# Designing a minibinder against a Frankia DUF6457 protein

The surface covered by this binder was a mostly helical patch on a DUF6457 domain-containing protein from Frankia. It offered a run of small hydrophobic side chains, a few charged groups and a short glycine-rich loop.

Target sequence, possibly one domain of the protein: MTMTSAHTPPPGDSPPPGGGGDVLDRWLAQVGAELGLEMTGVDVAAILDLTRDVAHGVARPAAPLTAFLVGLAAGRDAAVGGTDTVAAVRAVTAAVHGLLDRRAVLDRRADETAQPIRPGPASSR

Starting binder, 94 residues: GFYQEIKGNKLTAIREADGRKFRVSVDGTNVKVVELDKDNKPIKLILEAELKKASKSDPDGYYLFTIKDKIRIRLYIAIKDGKITQSAVAILPQ

In silico complex, binder last:
Amino acid sequence: MTMTSAHTPPPGDSPPPGGGGDVLDRWLAQVGAELGLEMTGVDVAAILDLTRDVAHGVARPAAPLTAFLVGLAAGRDAAVGGTDTVAAVRAVTAAVHGLLDRRAVLDRRADETAQPIRPGPASSR
Amino acid sequence: GFYQEIKGNKLTAIREADGRKFRVSVDGTNVKVVELDKDNKPIKLILEAELKKASKSDPDGYYLFTIKDKIRIRLYIAIKDGKITQSAVAILPQ
Repeated sequence: MTMTSAHTPPPGDSPPPGGGGDVLDRWLAQVGAELGLEMTGVDVAAILDLTRDVAHGVARPAAPLTAFLVGLAAGRDAAVGGTDTVAAVRAVTAAVHGLLDRRAVLDRRADETAQPIRPGPASSR
Repeated sequence: GFYQEIKGNKLTAIREADGRKFRVSVDGTNVKVVELDKDNKPIKLILEAELKKASKSDPDGYYLFTIKDKIRIRLYIAIKDGKITQSAVAILPQ
């Protein structure tokens, strides 16, 4: 991963566009270098989209834990399957999204069958 | 051993897990997993299935993560313009 050279003077008073994105990219590059991980080509936006959907569909703390599980599984799959990390992350992300979608469908069906029902004469007394 | 070949919308791979050998064949979105003997002759059909479409955020993606006959089969492909552009093919012990 090639970082922008410091030889170019920065624009003095203009913040870079998407400022939070630049900080994130630099942080991920620094962590990747420290851990010996190749991050080039990893679709970070897709991971963030998945964690957002998990936070809304399951629970807020499930989002970072799901991202951790994705990394754990993708690393194992890449190591044993001769699959590069980029493709492995996409594969595991797709599978987890599929699980989330199935869970949402099942929750909707459970809600529909659990609609309030007036008490009937089920109790015979 | 590892072996993988991609040609158009077709993929063939050989994978090993738990001392067993498998041929994975993908044709478009159809997948077939066959167990092989030491001479690469087929001895058992493990799985024949269609890959599932991935979410809207991965519009080209298709995947199948399943367990069959005591192995974990973990497949992903991306197809664009009739060609496989990405793939992940892993077989793991259960």

All structures and binding effects here were computed and would need experiments to confirm them. Each mutant was compared with the parent sequence, meaning the best design up to that point.

## The sheet against the target's helices

The first mutant combined lysine 52 to alanine, serine 57 to tyrosine and glutamine 86 to tyrosine, and was predicted to bind far worse than the parent sequence. In the binder's loop, Lys52 had sat near the target's like-charged Arg102, and Ser57 had grazed target Asp49 and His97. On strand 8, Gln86 had hydrogen-bonded to target Arg90. The mutant had no reliable pose, so any relief of charge repulsion may have been outweighed by the bulky tyrosines or loss of that bond.

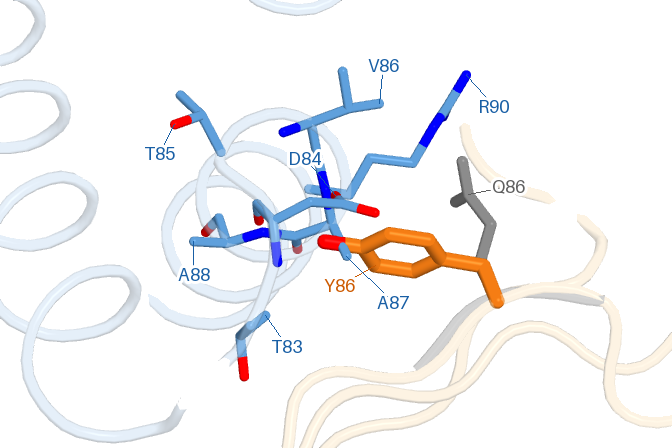
Glutamine 86 to tyrosine, overlaid on the parent pose near target Val86, Ala87 and Arg90, with the old side chain gray, the new one orange and target residues blue. These views use one predicted model apiece and draw its polar contacts as dashes; a bond that most other predictions lack is treated as absent in the text.

Tyrosine 63 to methionine, tyrosine 76 to leucine and glutamine 86 to arginine were evaluated together, and the prediction was strongly unfavorable. Binder Tyr63, on strand 6, had rested on target Ala94 and Ala95, while Tyr76, on strand 7, had covered target Arg90, Ala91 and Ala94. No dependable complex emerged. Removing both rings and placing a positive charge near Arg90 could each have contributed.

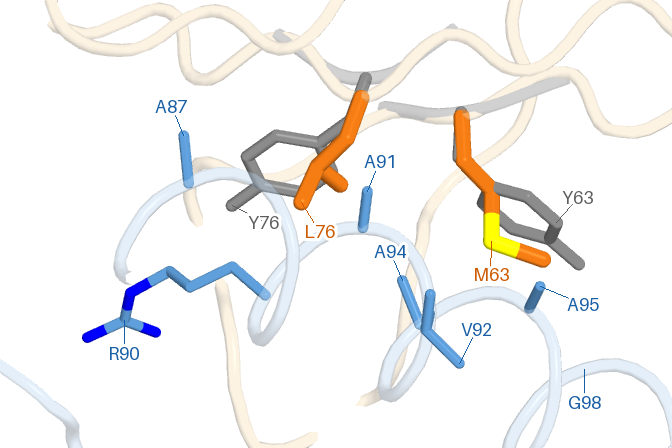
Tyrosine 76 to leucine and tyrosine 63 to methionine, overlaid on the parent pose near target Arg90, Ala91, Ala94 and Ala95.

With tyrosine 63 to methionine alone, the binder was predicted to underperform the parent sequence. Its placement again became uncertain. Alanines leave a helix surface fairly flat, and a rigid ring probably covered target Ala94 and Ala95 better than a flexible chain could.

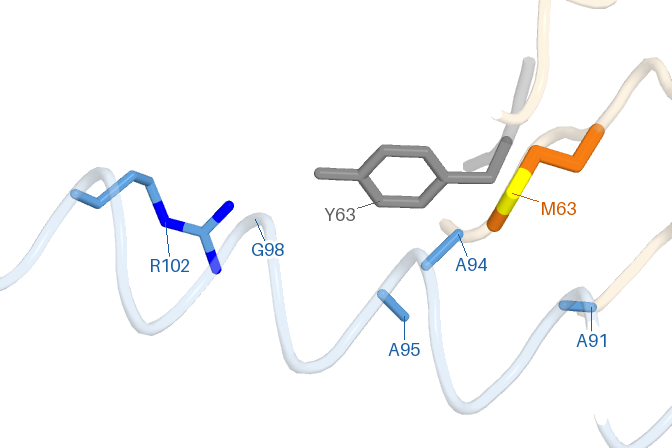
Tyrosine 63 to methionine beside target Ala91, Ala94 and Ala95.

The computed outcome for tyrosine 63 to glycine, arginine 74 to glutamate and alanine 88 to phenylalanine was sharply negative. Besides deleting the ring at 63, this put an acid on strand 7 where binder Arg74 had formed a salt bridge with target Asp77. It also added bulk on strand 8 where binder Ala88 had met target Ala87. The pose was unresolved, and the three effects could not be separated.

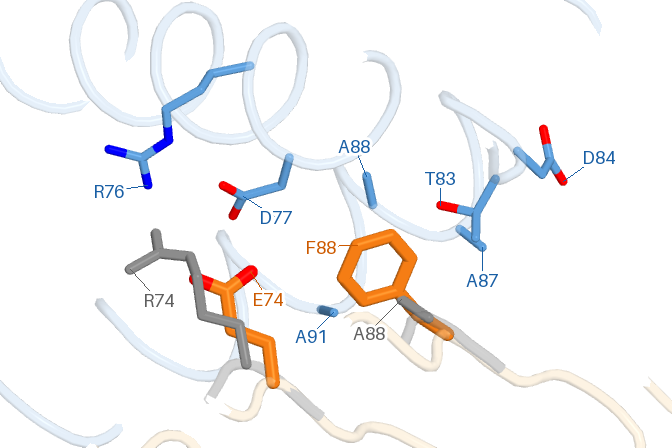
Alanine 88 to phenylalanine and arginine 74 to glutamate near target Asp77, Ala87 and Ala91.

A mutant carrying tyrosine 63 to phenylalanine, phenylalanine 65 to aspartate and alanine 88 to lysine came out far worse in the prediction. Binder Phe65, on strand 6, had lain against target Ala91, Val92 and Ala95. No convincing pose was found. Charges at 65 and 88 may have been costly to bury against nonpolar surface, and the result said little about the hydroxyl removed at 63.

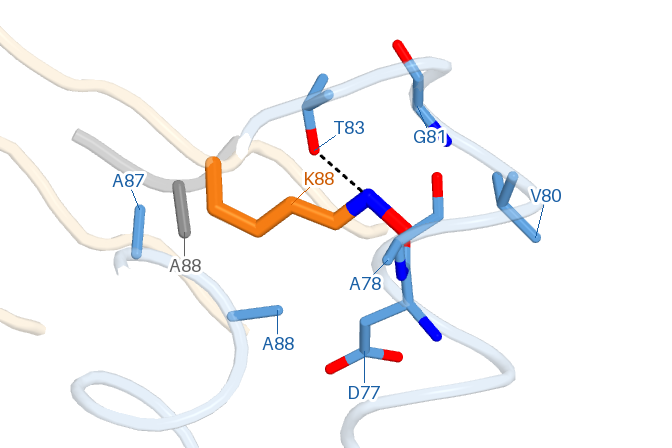
Alanine 88 to lysine near target Asp77, Thr83 and Ala87.

Tyrosine 76 to arginine was evaluated alone, and the computed call was strongly unfavorable. The ring that had spanned target Arg90, Ala91 and Ala94 was gone, and the binder no longer docked convincingly. A likely reason was that a flexible, positive side chain covered the alanines poorly while repelling Arg90.

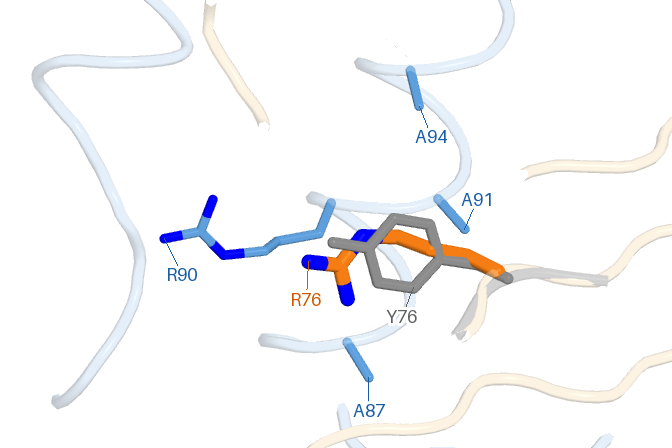
Tyrosine 76 to arginine, overlaid on the parent pose near target Arg90, Ala91 and Ala94.

After alanine 88 to glycine, the modelled binder fell far short of the parent sequence. Only a methyl group against target Ala87 had been removed, yet no trustworthy pose remained. That methyl may have filled a tight space, and glycine, which favors sheets poorly, may also have loosened strand 8.

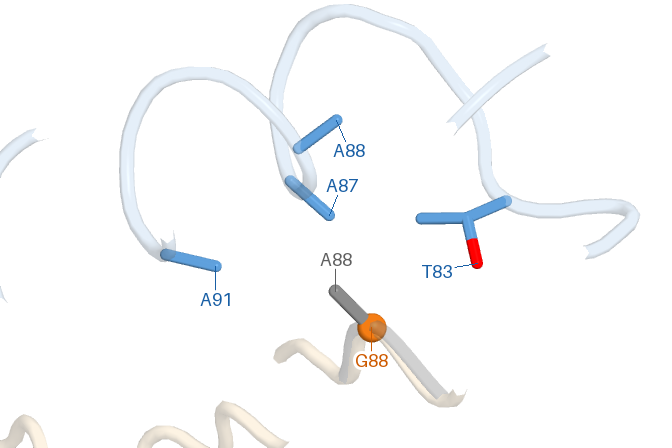
Alanine 88 to glycine, overlaid on the parent pose near target Thr83, Ala87 and Ala91.

For phenylalanine 65 to asparagine, the computed outcome was strongly positive. The phenylalanine had touched target Ala91, Val92 and Ala95, whereas asparagine kept only Ala95. Binder Arg74 took over the packing on Ala91 and Val92, giving up its packing on target Asp77 but keeping the salt bridge. The smaller neighbor apparently let the arginine settle against the helix, so the benefit seemed to be indirect. This mutant became the parent sequence.

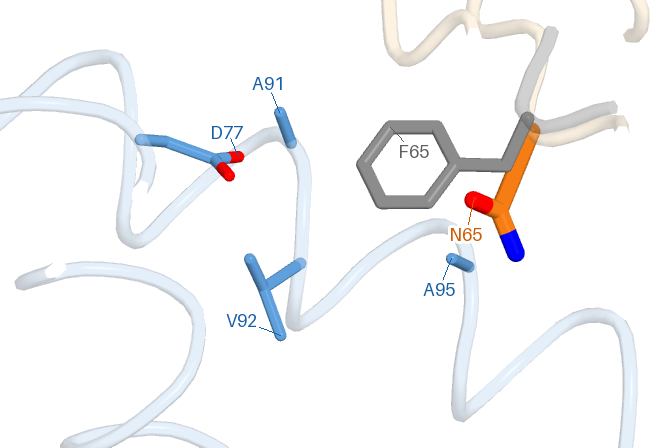
Phenylalanine 65 to asparagine beside target Asp77, Ala91, Val92 and Ala95.

## Around the target's Asp77 and Arg90

Against this parent sequence, phenylalanine 2 to tryptophan, arginine 74 to tyrosine and glutamine 86 to isoleucine were together predicted to be far worse. Binder Phe2, in a loop, had touched target Val80 and Gly81, and Gln86 had packed on target Ala87 and Arg90. The mutant could not be placed reliably. Its side chains could reproduce neither the Asp77 salt bridge nor the Arg90 hydrogen bond, though no single substitution could be blamed.

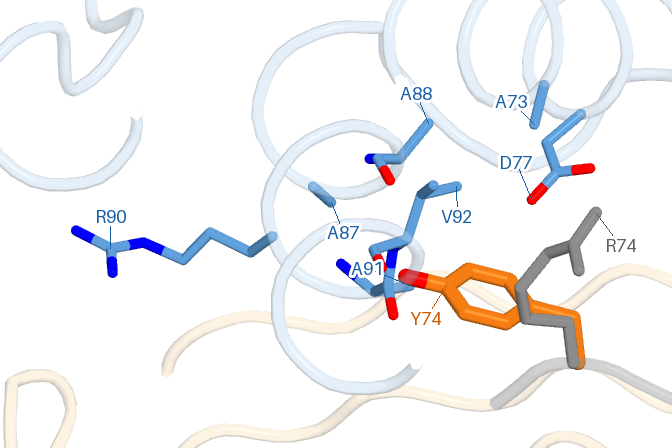
Arginine 74 to tyrosine, overlaid on the parent pose near target Asp77, Ala91 and Val92.

Evaluated by itself, arginine 74 to phenylalanine drew a strongly unfavorable prediction and gave no settled pose. A ring could in principle cover target Ala91 and Val92, but it offered nothing to the carboxylate of Asp77. Hydrophobic bulk alone seemed insufficient here.

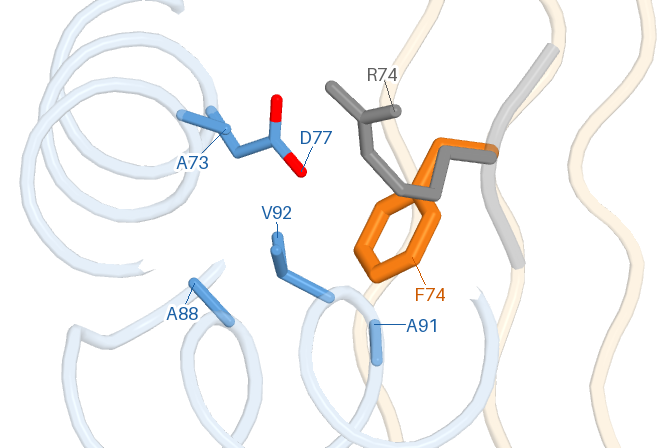
Arginine 74 to phenylalanine, overlaid on the parent pose near target Asp77, Ala91 and Val92.

With valine 31 to alanine, asparagine 65 to phenylalanine and isoleucine 77 to valine, the binder was expected to underperform the parent sequence. Binder positions 31 and 77 had no steady target contact before or after. Phe65 reclaimed target Ala91 and Val92, Arg74 left them to pack on Asp77 again, and binder Asp58 lost its salt bridge to target Arg90. This fitted the idea that residues 65 and 74 competed for space, although the other substitutions might have affected the fold.

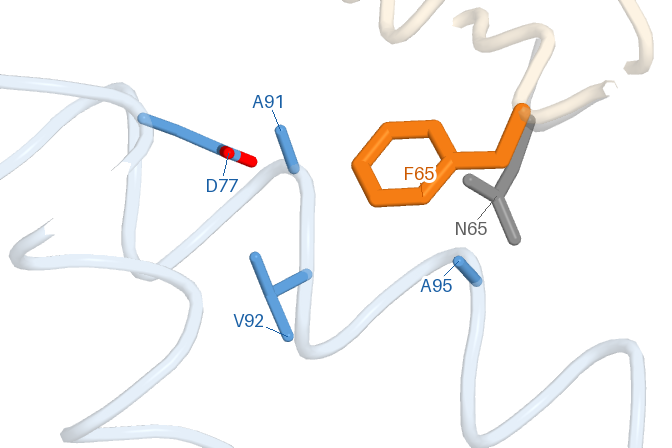
Asparagine 65 to phenylalanine beside target Asp77, Ala91, Val92 and Ala95.

Tyrosine 76 to phenylalanine, glutamine 86 to tryptophan and proline 93 to alanine gave a sharply negative computed outcome. Binder Phe76 kept target Arg90 and Ala91 and added Ala94, while residue 93 still only brushed target Arg76. Trp86 extended its packing to target Val86 but lacked the hydrogen bond to Arg90. The backbone hydrogen bond from binder Val89 to target Thr83 also disappeared. The extra packing apparently did not make up for these polar contacts.

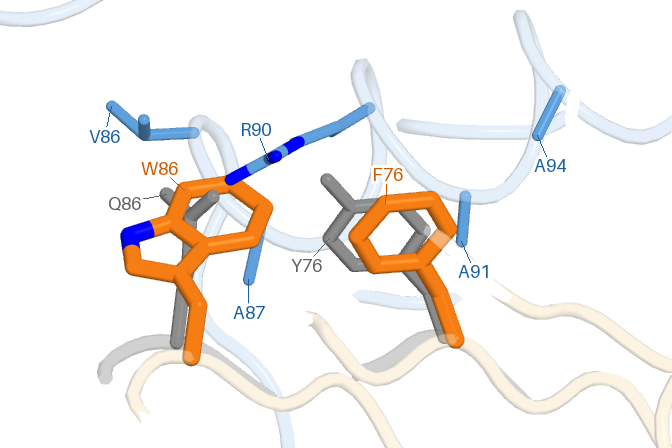
Tyrosine 76 to phenylalanine and glutamine 86 to tryptophan near target Val86, Ala87, Arg90 and Ala94.

## The loop facing the target's His97

Alanine 54 to valine was predicted to bind worse than the parent sequence. The binder's alanine had only skimmed target Ala94, and valine packed against it properly. However, neighboring Ser55 lost its contact with target His97, suggesting that the branched side chain had displaced the loop.

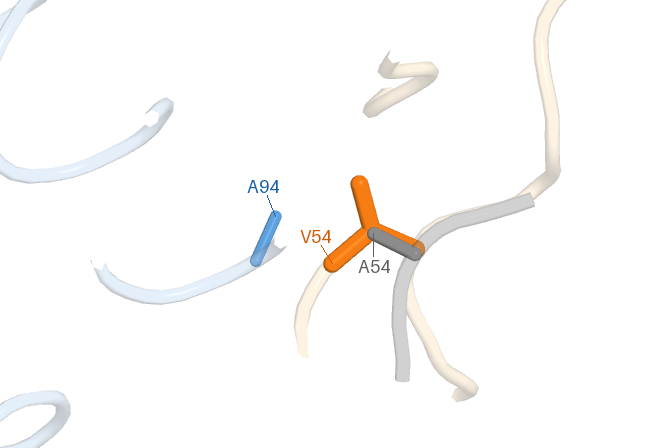
Alanine 54 to valine beside target Ala94.

The computed call on alanine 54 to leucine was also unfavorable. Leucine reached both target Ala94 and His97. Elsewhere, binder Ala90 gained packing and Ile91 a backbone hydrogen bond with target Gly81, and binder Leu92 met target Asp77. In exchange, Ser55 left His97, and both the Asp58 salt bridge to Arg90 and the Val89 bond to Thr83 were lost. Bulk at 54 seemed to shift the whole binder on the target.

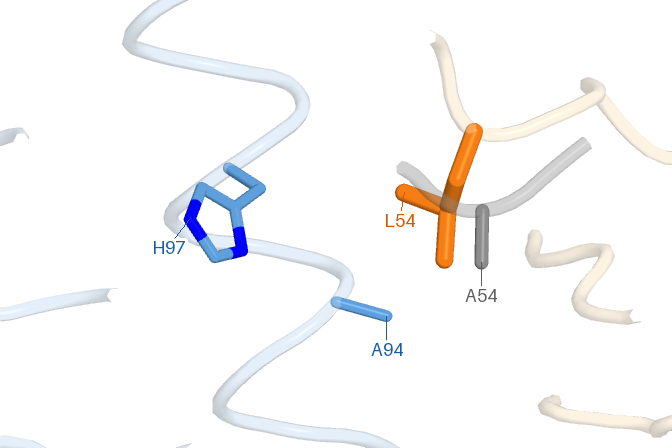
Alanine 54 to leucine beside target Ala94 and His97.

## The target's glycine loop and its surroundings

With phenylalanine 2 to asparagine, leucine 36 to isoleucine and arginine 72 to methionine, the binder was predicted to outperform the parent sequence. Binder residue 2 moved from target Val80 and Gly81 to Gly81 and Gly82, and binder Leu92 gained packing on target Asp77. Positions 36 and 72 made no lasting target contact in either form. A small polar residue may have suited the exposed backbone of the glycines, but the gain belonged to the set. All three were carried into the new parent sequence.

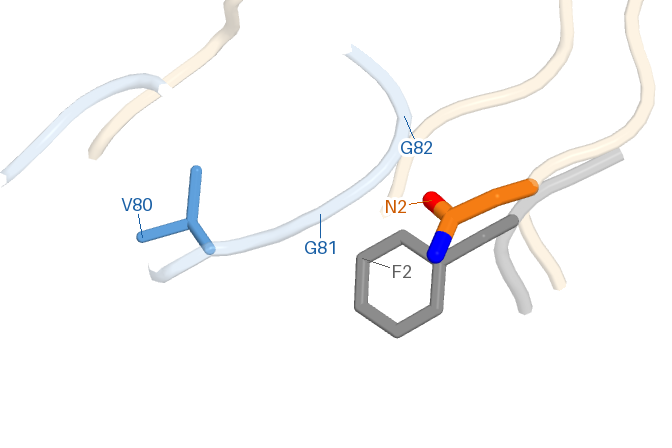
Phenylalanine 2 to asparagine beside target Val80, Gly81 and Gly82.

The computed outcome for glutamine 4 to aspartate, isoleucine 6 to valine and lysine 70 to arginine was essentially flat. Binder residue 4, on strand 1, just grazed target Gly82 either way, and residues 6 and 70 formed no steady contacts. That fitted their peripheral positions, and the substitutions were not kept.

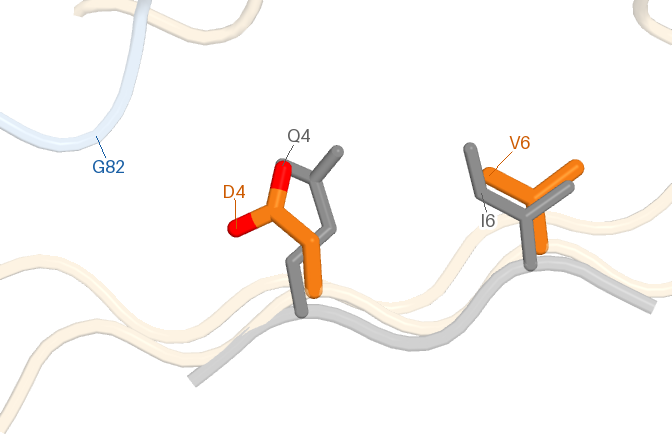
Glutamine 4 to aspartate and isoleucine 6 to valine, with target Gly82.

Serine 87 to histidine was predicted to be about equivalent to the parent sequence, which stayed in place. Both residues made only glancing contact with target Ala87. Side chains alternate along a strand, so this one probably pointed away from the face used by binder Gln86 and Ala88.

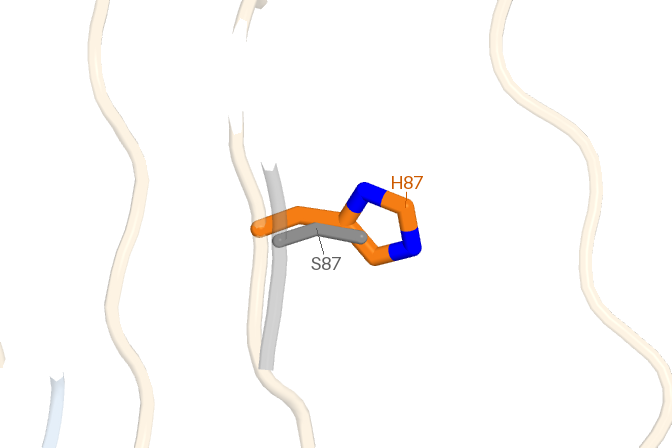
Serine 87 to histidine, with no target residue close enough to be drawn.

## The strand facing the target's Asp77

Arginine 74 to lysine was evaluated, and the prediction was strongly unfavorable. The binder's arginine had paired with target Asp77 and packed on Ala91 and Val92, despite lying near the target's like-charged Arg76. Lysine preserved the charge but gave no credible pose. The site probably depended on arginine's longer reach and its flat guanidinium group, which can pack and donate hydrogen bonds at once.

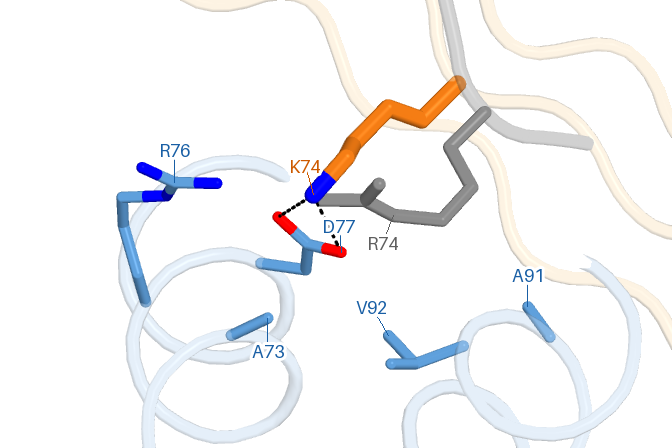
Arginine 74 to lysine near target Arg76, Asp77, Ala91 and Val92.

## What this surface favored

The best design carried phenylalanine 65 to asparagine, phenylalanine 2 to asparagine, leucine 36 to isoleucine and arginine 72 to methionine. It had a confidently modelled interface and was predicted to bind far better than the starting binder.

Final binder: GNYQEIKGNKLTAIREADGRKFRVSVDGTNVKVVEIDKDNKPIKLILEAELKKASKSDPDGYYLNTIKDKIMIRLYIAIKDGKITQSAVAILPQ

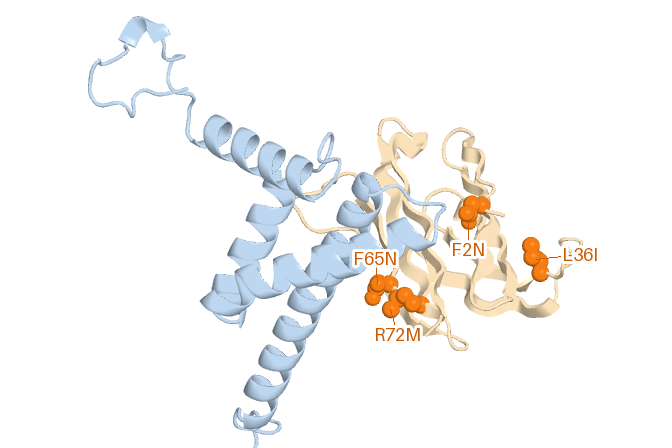
The final complex, with the target pale blue, the binder pale orange and side chains that differ from the start shown as orange spheres.

At the center, the predictions favored arginine at binder position 74, bridging to target Asp77 and lying on Ala91 and Val92, with a small, neutral asparagine at 65 apparently leaving it room. They favored tyrosines at 63 and 76 over the target's alanine-rich helix, and alanine at 88 against target Ala87.

Around that center, the favored designs kept binder Gln86 hydrogen-bonded to target Arg90, the Val89 backbone bonded to Thr83, and Ser55 against His97. Support for these was less direct, as it was for asparagine at position 2, because none was changed alone.

The predictions argued against lysine or phenylalanine at 74, methionine at 63, arginine at 76, glycine at 88 and larger hydrophobic residues at 54. They favored a close fit that preserved the polar contacts over simply adding hydrophobic bulk.